Substitutions in an antibody Fv against an MmcQ/YjbR family DNA-binding protein

Target, an MmcQ/YjbR family DNA-binding protein from Opitutaceae (residues unprefixed): MAATLTLVRRLALALPEVTERLCHGTPTFYVRKKLMLRMWEDGETLVCKLPMELRDTLIDEAPDVFSTTDHYRDYPTVLINLNAVSPSVLATRITAAWREVAPAKLVAQHPTLST

Starting Fv (heavy chain H:, light chain L:, each numbered sequentially): VH: QVQLQQSGPGLVKPSGTLSLTCAVSGASGSIILEESWVRQSPGRGLEWIGGILRYRKIVYSPSLKSRVTMSVDQPKNQFSLHLTSVTAADTAVYYCARQDLDGDYWGQGTLVTVSS VL: DIQLTQSPSSLSVSVGDRVTITCRASQAIVDDDAWYQQKPGKAPKLLLYAANYLQSGVPSRFSGSGSGTDFTLTISSLQPEDFATYYCQHFSLVTFFGGGTKVEIK

Computed backbone of the complex, before any changes:
């Protein structure tokens, strides 16, 4: 399956306690009450939560896939270009976003999601 | 090559339980998006029964939810369907299906007849 | 619940014809649609998803379009192997199929 909003939904909504709703008119994914993913209006850029220190490494290693802007400088997020990302990398990033944002008790209940 | 092989009885008595198993072989270790059951009445359309999503989240068709359970046997690469309190309306060809990052795969189909 | 209404229920067409099949959802659908082909005695086969992404091995004469409530499958020039029943699908957590469209010769 190609890396599209459809694949983002299939990957995100399978994770424990993830829900989707609109935020400022775009699909946005939450684990309980905390935002983990948000689509841009272009339908091709995914805002993805991650540890701040990982962001620069991802951008350095794959600048055609990962980016950021001045708006997001102080937020622990990376921009993912859905037209460039492989489906398997997208899956890894979405699971990692869940692990970053989910409550520690919820993460502990699902040890197979640590990778 | 990924293959889905169905097994289970093709004849079930009214008020009994329909039970089917799907064995998955040749999988590449790809990320599973859904493993599901779909049925089709003779000469009629397709009906999704339910799906097992990644990490064992199970979702059922609202119309069948009260009578259906699904389960996974991960060591055996098998997933199963149980439909209780069957009637003649449950007579159909039953398919198992798998969607992963690499493809969309279907079992051979099993005609299950509900008859006294 | 989302209901999918396919039209027409059947088509009589000739090889080389352009075929258009329509699927209407009871609620707006953003990107959760697919089209399946099924031949007699065979399991369904995924043709395309996310409006216009072709599954691997599907010929380019198949295309999809639409958003919101209306989606179409188009076969630009029908081939003999394309006589089949076509189903639209909506999927997210719960999956729904349309009633099918039988494409038959003549």
């Amino acid at each position: 399956m190609a890396a599209t909003l459809t694949l983002v939904r299939r990957l995100a909504l399978a994770l424990p306690e993830v829900t989707e709703r609109l935020c400022h008119g775009t699909p946005t994914f939450y684990v309980r009450k905390k935002l983990m993913l948000r689509m841009w209006e272009d339908g091709e850029t995914l805002v993805c939560k991650l540890p701040m220190e990982l962001r620069d490494t991802l951008i350095d290693e794959a600048p055609d896939v990962f980016s950021t802007t001045d708006h997001y400088r102080d937020y622990p997020t990376v921009l993912i270009n859905l037209n460039a990302v492989s489906p398997s990398v997208l899956a890894t990033r979405i699971t990692a976003a869940w692990r970053e944002v989910a409550p520690a008790k919820l993460v502990a209940q699902h040890p197979t999601l640590s990778t | 090559q990924v293959q889905l092989q169905q097994s289970g009885p093709g004849l079930v008595k009214p008020s009994g339980t329909l039970s089917l198993t799907c064995a998955v072989s040749g999988a590449s270790g790809s990320i599973i998006l859904e493993e599901s059951w779909v049925r089709q009445s003779p000469g009629r359309g397709l009906e999704w029964i339910g799906g097992i999503l990644r990490y064992r989240k199970i979702v059922y068709s609202p119309s069948l939810k009260s009578r259906v359970t699904m389960s996974v046997d991960q060591p055996k690469n098998q997933f199963s369907l149980h439909l209780t309190s069957v009637t003649a309306a449950d007579t159909a060809v039953y398919y198992c299906a798998r969607q992963d990052l690499d493809g969309d795969y279907w079992g051979q189909g099993t005609l299950v007849t509900v008859s006294s | 619940d989302i209901q999918l209404t396919q039209s027409p229920s059947s088509l009589s067409v000739s090889v080389g014809d352009r075929v258009t099949i329509t699927c209407r959802a009871s609620q707006a659908i953003v990107d959760d649609d697919a089209w399946y082909q099924q031949k007699p005695g065979k399991a369904p086969k995924l043709l395309l998803y996310a409006a216009n992404y072709l599954q691997s091995g599907v010929p380019s004469r198949f295309s999809g379009s639409g958003s919101g409530t209306d989606f179409t499958l188009t076969i630009s020039s029908l081939q003999p192997e394309d006589f089949a029943t076509y189903y639209c699908q909506h999927f997210s957590l719960v999956t729904f199929f349309g009633g099918g469209t039988k494409v038959e010769i003549k």

All structures and binding effects here come from computation, not experiment.

1. The first mutant combines H:Arg54→Thr, H:Leu101→Tyr and L:Asp31→Glu. Initially, H:Arg54 grazes Leu11, Ala14, Ala91 and Thr95, H:Leu101 rests against Leu7 and Pro87 with a backbone hydrogen bond to Met1, and the L:Asp31 backbone bonds to Thr6. The mutant shows greatly reduced predicted binding. H:Tyr101 keeps the leucine's contacts and engages Met1 further, but the pose shifts, and L:Glu31 and L:Phe91 lose their hold on Thr6. The larger ring may displace the Fv, although the other substitutions could be responsible.

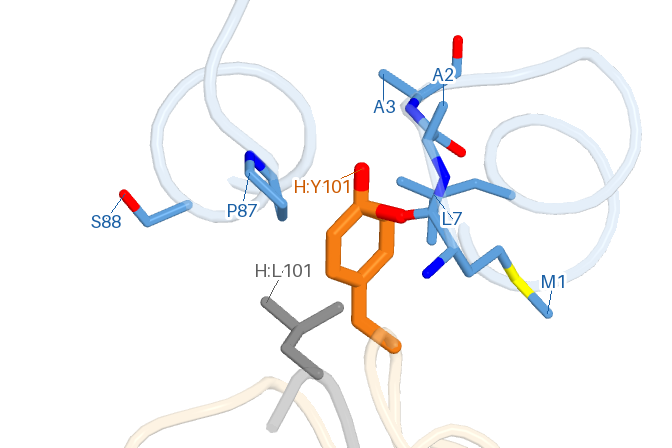
H:Leu101→Tyr near Met1, Leu7 and Pro87, with the old side chain gray, the new one orange and target residues blue. Throughout, dashed lines are the polar contacts of just the one model drawn; the text goes by what most predictions agree on, which may be fewer bonds.

2. H:Leu101→Met and L:Ser92→Asp, again on the starting design, replace the leucine against Leu7 and Pro87 and a serine that brushes Arg10. According to the model, the pair likely diminishes binding sharply. No reliable complex emerges, so any reason is conjecture: flexible methionine may fill this hydrophobic site less well than branched leucine.

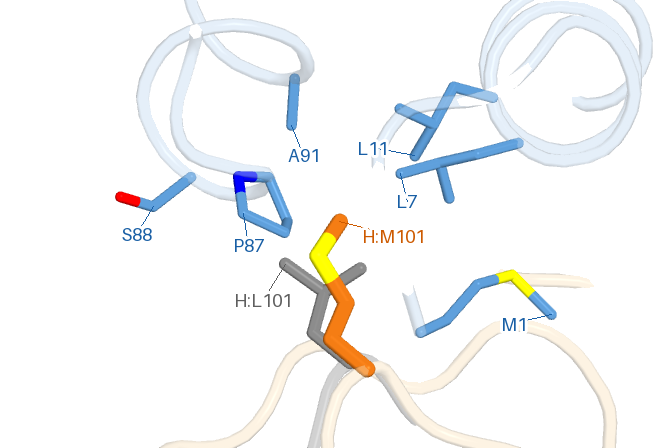
H:Leu101→Met beside Met1, Leu7, Leu11 and Pro87.

3. H:Leu101→Met now accompanies L:Phe91→Asp, which replaces a ring lying against Thr6 and Arg10. The predicted effect is strongly unfavorable, and the Fv cannot be placed with confidence. The recurring methionine is suspect, but it is never tested alone, and both mutants also add a carboxylate to CDR-L3.

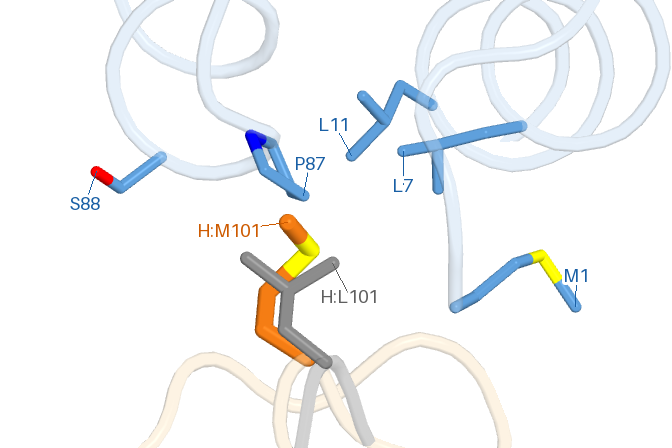
H:Leu101→Met near Met1, Leu7 and Pro87, overlaid on the earlier pose.

4. H:Tyr55→Phe is paired with L:Ile29→Ser. The tyrosine lies against Ala14, Leu15 and Leu113 and hydrogen-bonds to Thr95, while the isoleucine has no lasting target contact. This sequence is predicted to bind far more tightly and becomes the running best. H:Phe55 retains the nonpolar contacts and H:Arg54 takes over the bond to Thr95, while L:Phe91 leaves Thr6 and L:Ser29 stays unengaged. The hydroxyl appears dispensable on this largely hydrophobic patch, though the serine may contribute through loop shape.

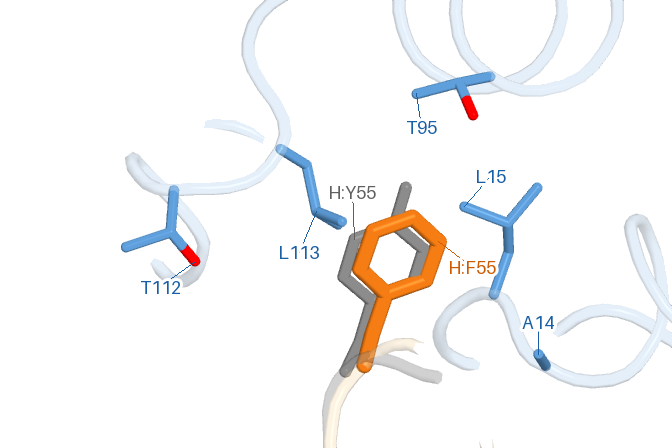
H:Tyr55→Phe among Ala14, Leu15, Thr95 and Leu113.

5. H:Leu53→Arg, H:Phe55→Leu, L:Tyr53→Ser and L:Phe91→Lys alter side chains that meet, respectively, Ala14, the patch around Leu15, Ala2 and Thr4, and Arg10. In essence, the set pushes predicted binding steeply downward. The binding geometry is uncertain. Losing aromatic surface and bringing a positive charge near Arg10 are both plausible costs.

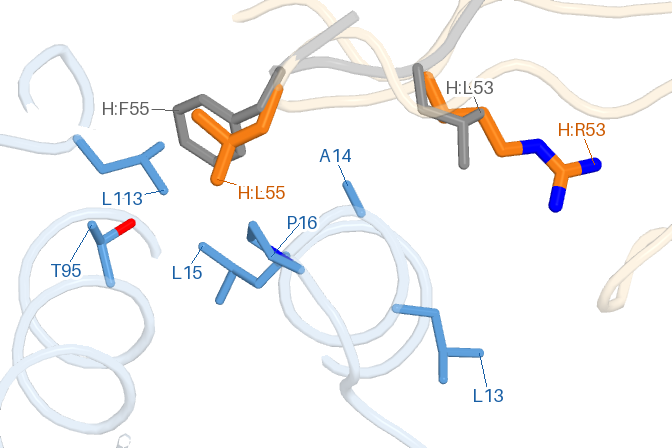
H:Phe55→Leu and H:Leu53→Arg near Ala14, Leu15 and Leu113, overlaid on the earlier pose.

6. The next substitutions are H:Arg54→Val, L:Asp31→Tyr, L:Asp32→Gln and L:Phe91→Glu. Beforehand, H:Arg54 bonds to Thr95, the L:Asp31 backbone bonds to Thr6, L:Asp32 forms a salt bridge with Arg9, and L:Phe91 leans on Arg10. The mutant shows much weaker computed binding. Yet H:Val54 meets Leu11 and Ala14, L:Tyr31 covers Arg9, Arg10 and Leu13, L:Gln32 touches Thr6, and L:Glu91 pairs with Arg10. These gains apparently cannot offset the losses, which include the Arg9 salt bridge and the packing of H:Leu33 with Leu7 and H:Leu53 with Ala14.

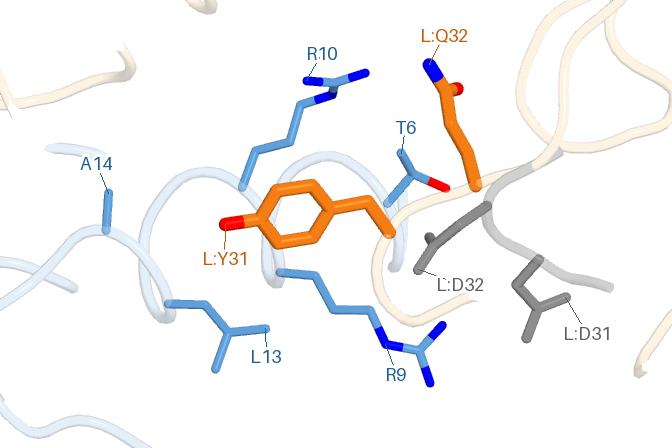
L:Asp31→Tyr and L:Asp32→Gln near Thr6, Arg9, Arg10 and Leu13, with the old binder overlaid on the new pose.

7. H:Phe55→Tyr returns the hydroxyl to the ring against Ala14, Leu15 and Leu113, and L:Gln89→Asn shortens a residue with no stable target contact. By the model's account, the pair likely diminishes binding. H:Tyr55 reclaims Thr95 from H:Arg54, and L:Asn89 gains no partner. This supports a preference for phenylalanine at H:55, although an indirect effect of L:Asn89 cannot be excluded.

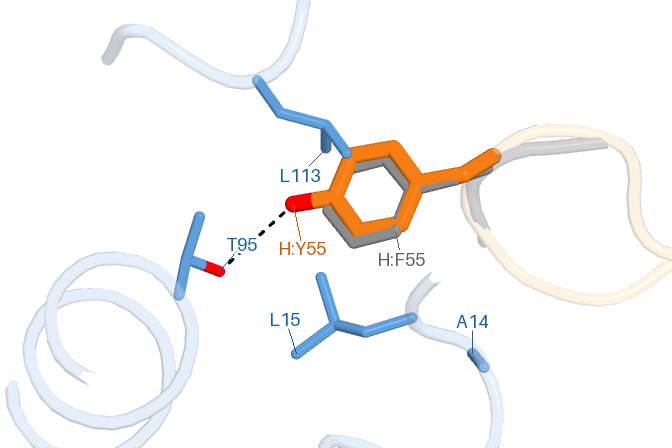
H:Phe55→Tyr among Ala14, Leu15, Thr95 and Leu113.

8. H:Asp102→Glu and L:Val94→Pro change residues that do not consistently reach the target. The computed effect is roughly neutral, and the running best stands. Neither new residue engages the target, which may explain the tolerance. Elsewhere L:Asp32 gains contact with Thr6, L:Asp31 loses its bond to that residue, and H:Lys57 leaves Ala14.

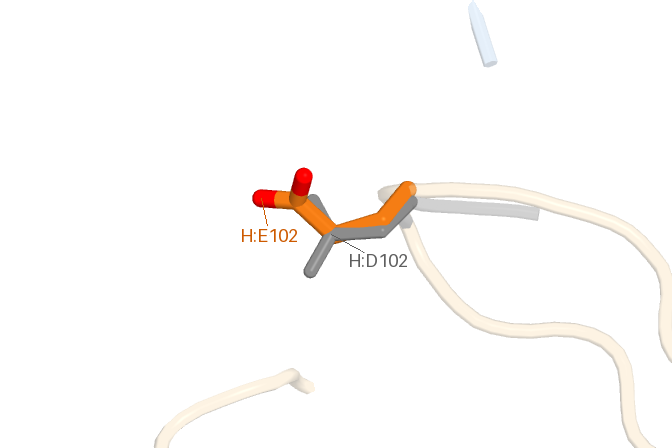
H:Asp102→Glu, with no target residue close enough to be drawn.

9. H:Leu53→Phe and H:Leu101→Pro replace the leucine on Ala14 and the leucine that meets Met1, Leu7 and Pro87. The sequence containing them is expected to bind far more loosely, and it yields no trustworthy arrangement. Proline has no amide hydrogen and restricts the backbone, so it may disrupt the bond to Met1. Phenylalanine may also crowd Ala14.

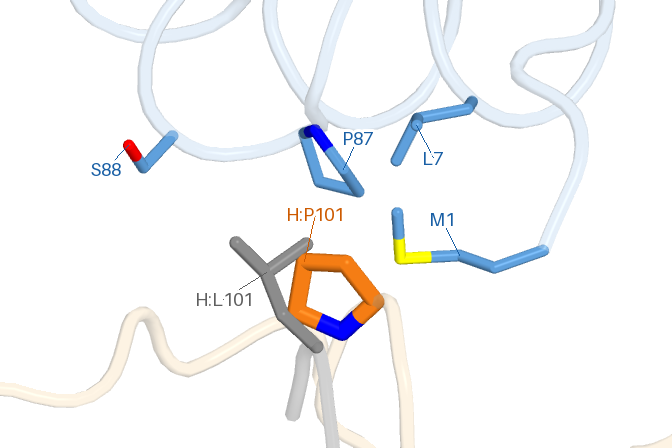
H:Leu101→Pro beside Met1, Leu7, Pro87 and Ser88.

10. This mutant carries H:Ile32→Val, H:Arg56→Gly, H:Gln99→Val and L:Tyr53→Lys. The first two sites lack persistent contacts, H:Gln99 hydrogen-bonds to Arg10, and L:Tyr53 lies over Ala2 and Thr4. Overall, the set moves predicted binding upward and is carried into the running best. H:Val99 only skims Met1 and Arg10, L:Lys53 retains Thr4 alone, H:Arg54 loses its bond to Thr95, and H:Lys57 leaves Ala14. The contacts do not explain the gain, but they suggest that neither lost hydrogen bond is essential.

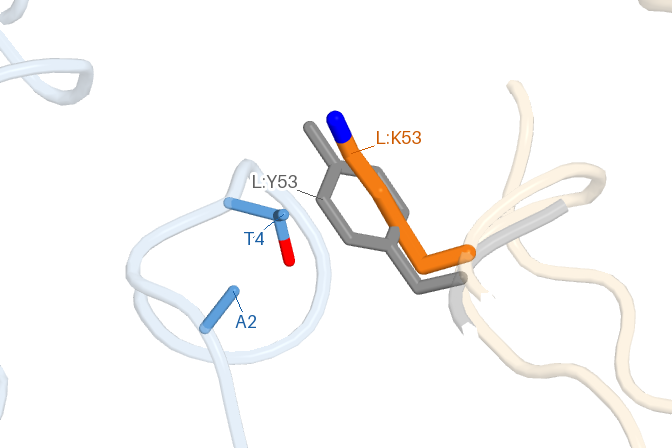
L:Tyr53→Lys beside Ala2 and Thr4.

11. H:Leu33→Pro and H:Glu34→Tyr come with L:Ala50→Leu and L:Lys53→Gly. H:Leu33 nestles among Met1, Leu7 and Arg10, H:Glu34 forms a salt bridge with Arg10, and both light-chain residues touch Thr4. The mutant shows severely reduced binding in the model, with no dependable placement. Removing a central hydrophobic contact together with the neighboring charge pair is a likely cause, though the light-chain changes may add to it.

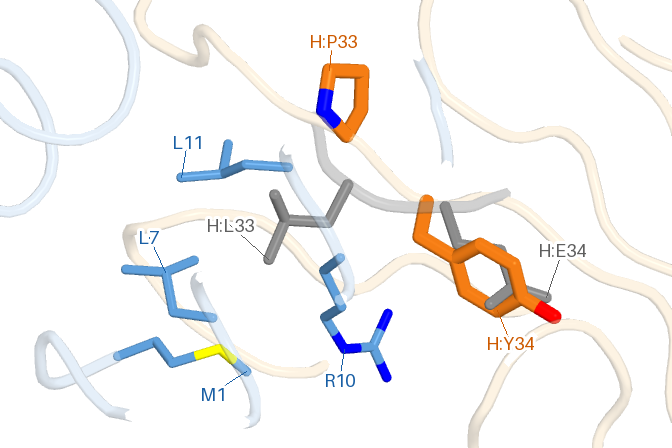
H:Leu33→Pro and H:Glu34→Tyr near Met1, Leu7 and Arg10, overlaid on the earlier pose.

12. L:Asp31→Asn, L:Asn52→Asp and L:Leu93→Gly alter, in turn, a residue now only grazing Thr6, one without a regular partner, and one resting on Leu13. The model indicates that they likely enhance binding, and the mutant becomes the running best. L:Asn31 lightly meets Leu5, Arg9 and Pro27, L:Asp52 stays unengaged, and L:Gly93 hardly reaches Leu13. However, L:Ser29 now contacts Leu22 and bonds to Arg9 through its backbone, while Ala14 trades H:Phe55 for H:Lys57. The benefit may therefore be indirect, arising as CDR-L1 settles around Arg9.

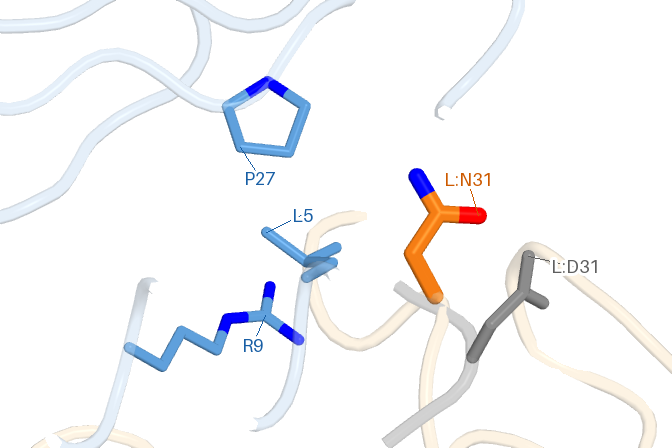
L:Asp31→Asn near Leu5, Arg9 and Pro27.

13. H:Phe55→Val, L:Ser29→Arg, L:Ala50→Pro and L:Phe91→Asn are made together. H:Phe55 covers Leu15 and Leu113, L:Ser29 meets Arg9 and Leu22, L:Ala50 touches Thr4 with a backbone bond to Thr6, and L:Phe91 spans Arg9, Arg10 and Leu13. The modelled effect is highly unfavorable, and the new contacts cannot be assigned reliably. Both rings give way to small side chains, probably leaving gaps, and L:Arg29 may repel Arg9.

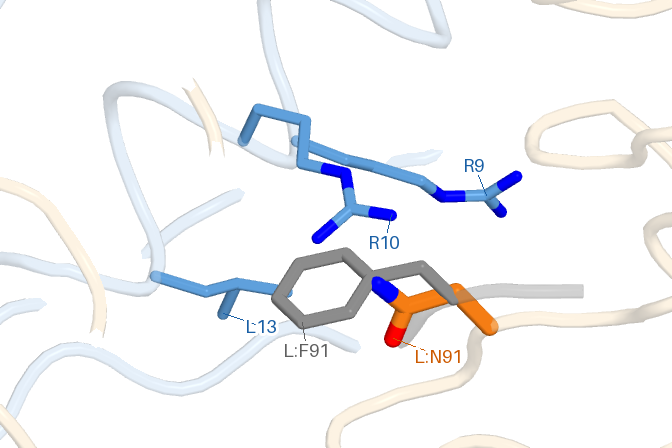
L:Phe91→Asn near Arg9, Arg10 and Leu13, overlaid on the earlier pose.

14. H:Ile31→Asn, H:Leu53→Arg and H:Arg54→Phe accompany L:Phe91→Lys. H:Ile31 and H:Arg54 make glancing contacts around Ala91, H:Leu53 sits on Ala14, and L:Phe91 lies across Arg9, Arg10 and Leu13. This sequence is predicted to bind much more loosely, without a well-defined complex. It shares H:Arg53 and L:Lys91 with mutant 5, suggesting that positive charge suits at least one of these packing sites poorly.

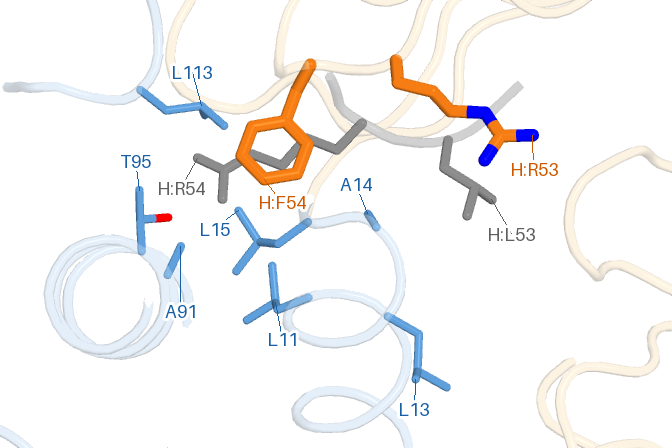
H:Arg54→Phe and H:Leu53→Arg near Leu11, Ala14, Ala91 and Thr95.

15. L:Asn31→Asp and L:Asp32→Val move a carboxylate one place along CDR-L1. L:Asn31 has only faint contacts, whereas L:Asp32 hydrogen-bonds to Thr6 and forms a salt bridge with Arg9. On balance, predicted binding goes almost nowhere, and the running best is retained. L:Val32 disengages, and L:Ser29 and L:Val30 lose their backbone bonds to Arg9. However, L:Asp31 and L:Asp33 now pair with Arg9, and L:Asp33 bonds to Thr6, so neighboring acids appear able to stand in for L:Asp32.

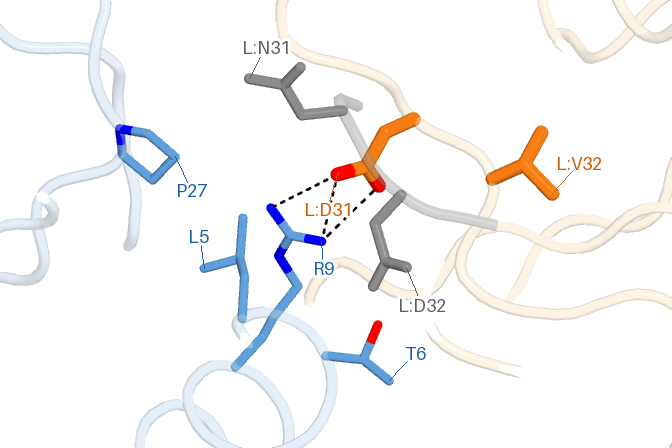
L:Asp32→Val and L:Asn31→Asp near Leu5, Thr6, Arg9 and Pro27.

16. L:Asp32→Ser, L:Phe91→Leu and L:Gly93→Val replace the acid holding Thr6 and Arg9, the ring across Arg9, Arg10 and Leu13, and a glycine at the edge of Leu13. The mutant shows reduced predicted binding. L:Ser32 keeps only faint contacts, L:Leu91 reaches just Arg10, and L:Ser29 releases Arg9 and Leu22. L:Val93 meets Leu13, and contacts form elsewhere with Thr6, Leu11 and Ala14, but these seemingly fail to repay the weaker grip on Arg9.

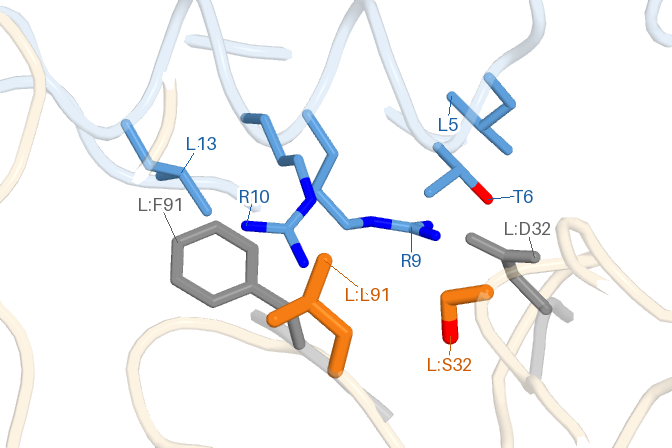
L:Asp32→Ser and L:Phe91→Leu near Thr6, Arg9, Arg10 and Leu13.

17. H:Arg54→Tyr and L:Ser29→Ile are combined with L:Asn31→Asp and L:Asp32→Val. H:Arg54 and L:Asn31 touch the target lightly, L:Ser29 holds Arg9 and Leu22, and L:Asp32 holds Thr6 and Arg9. From the model, the set likely diminishes binding greatly. H:Tyr54 settles against Leu11 and Ala91, but L:Ile29 merely brushes Leu22, the backbone bonds to Arg9 vanish, and L:Asp31 forms no replacement salt bridge. Since the L:31 and L:32 pair is about neutral in mutant 15, H:Tyr54, L:Ile29 or both probably prevent that compensation.

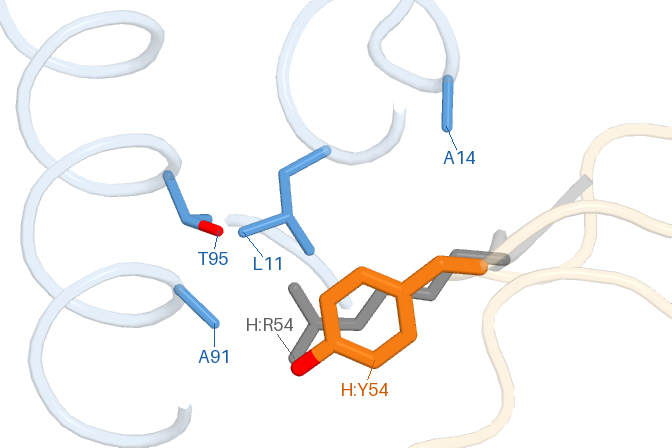
H:Arg54→Tyr among Leu11, Ala14, Ala91 and Thr95.

The best design overall is mutant 12, which accumulates the substitutions of mutants 4, 10 and 12. Its interface is modelled with confidence, and its predicted binding is far better than that of the starting Fv.

Final sequence: VH: QVQLQQSGPGLVKPSGTLSLTCAVSGASGSIVLEESWVRQSPGRGLEWIGGILRFGKIVYSPSLKSRVTMSVDQPKNQFSLHLTSVTAADTAVYYCARVDLDGDYWGQGTLVTVSS VL: DIQLTQSPSSLSVSVGDRVTITCRASQASVNDDAWYQQKPGKAPKLLLYAADKLQSGVPSRFSGSGSGTDFTLTISSLQPEDFATYYCQHFSGVTFFGGGTKVEIK

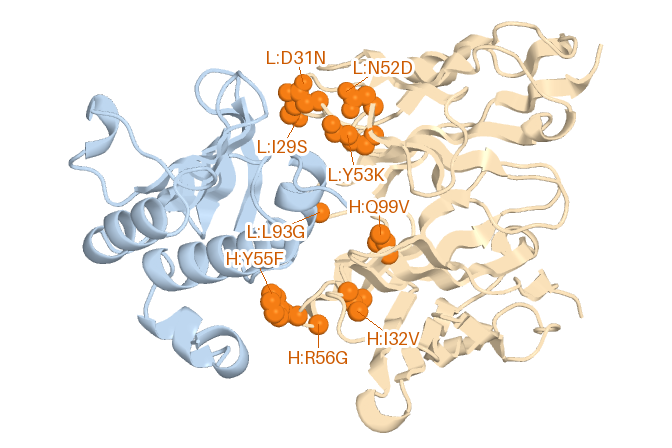
The whole final complex, with the target pale blue, the binder pale orange and side chains that differ from the start as orange spheres.

The predictions favor a binder that covers the nonpolar face of the target's N-terminal helix and supplies acids to its arginines. Leucines at H:33 and H:101 enclose Met1 and Leu7, H:Leu53 meets Ala14, and phenylalanine appears to suit H:55 against Leu15 and Leu113. H:Glu34 pairs with Arg10, while an aromatic ring at L:91 spans Arg9, Arg10 and Leu13. Arg9 is best served by a CDR-L1 carboxylate, at L:32 or a neighbor, and in the best design also by the backbones of a small L:Ser29 and of L:Val30. At the margins, L:Tyr49, L:Ala50 and L:Lys53 hold the target's first residues, and H:Lys57 bonds to the Leu13 backbone.

The predictions disfavor designs that replace H:Leu101 or L:Phe91, shrink the H:55 ring, put positive charge at H:53 or L:91, introduce proline at contact positions, or leave Arg9 without an acid. Because substitutions always come in groups, these preferences are inferences. New contacts elsewhere do not appear to make up for disturbing this core.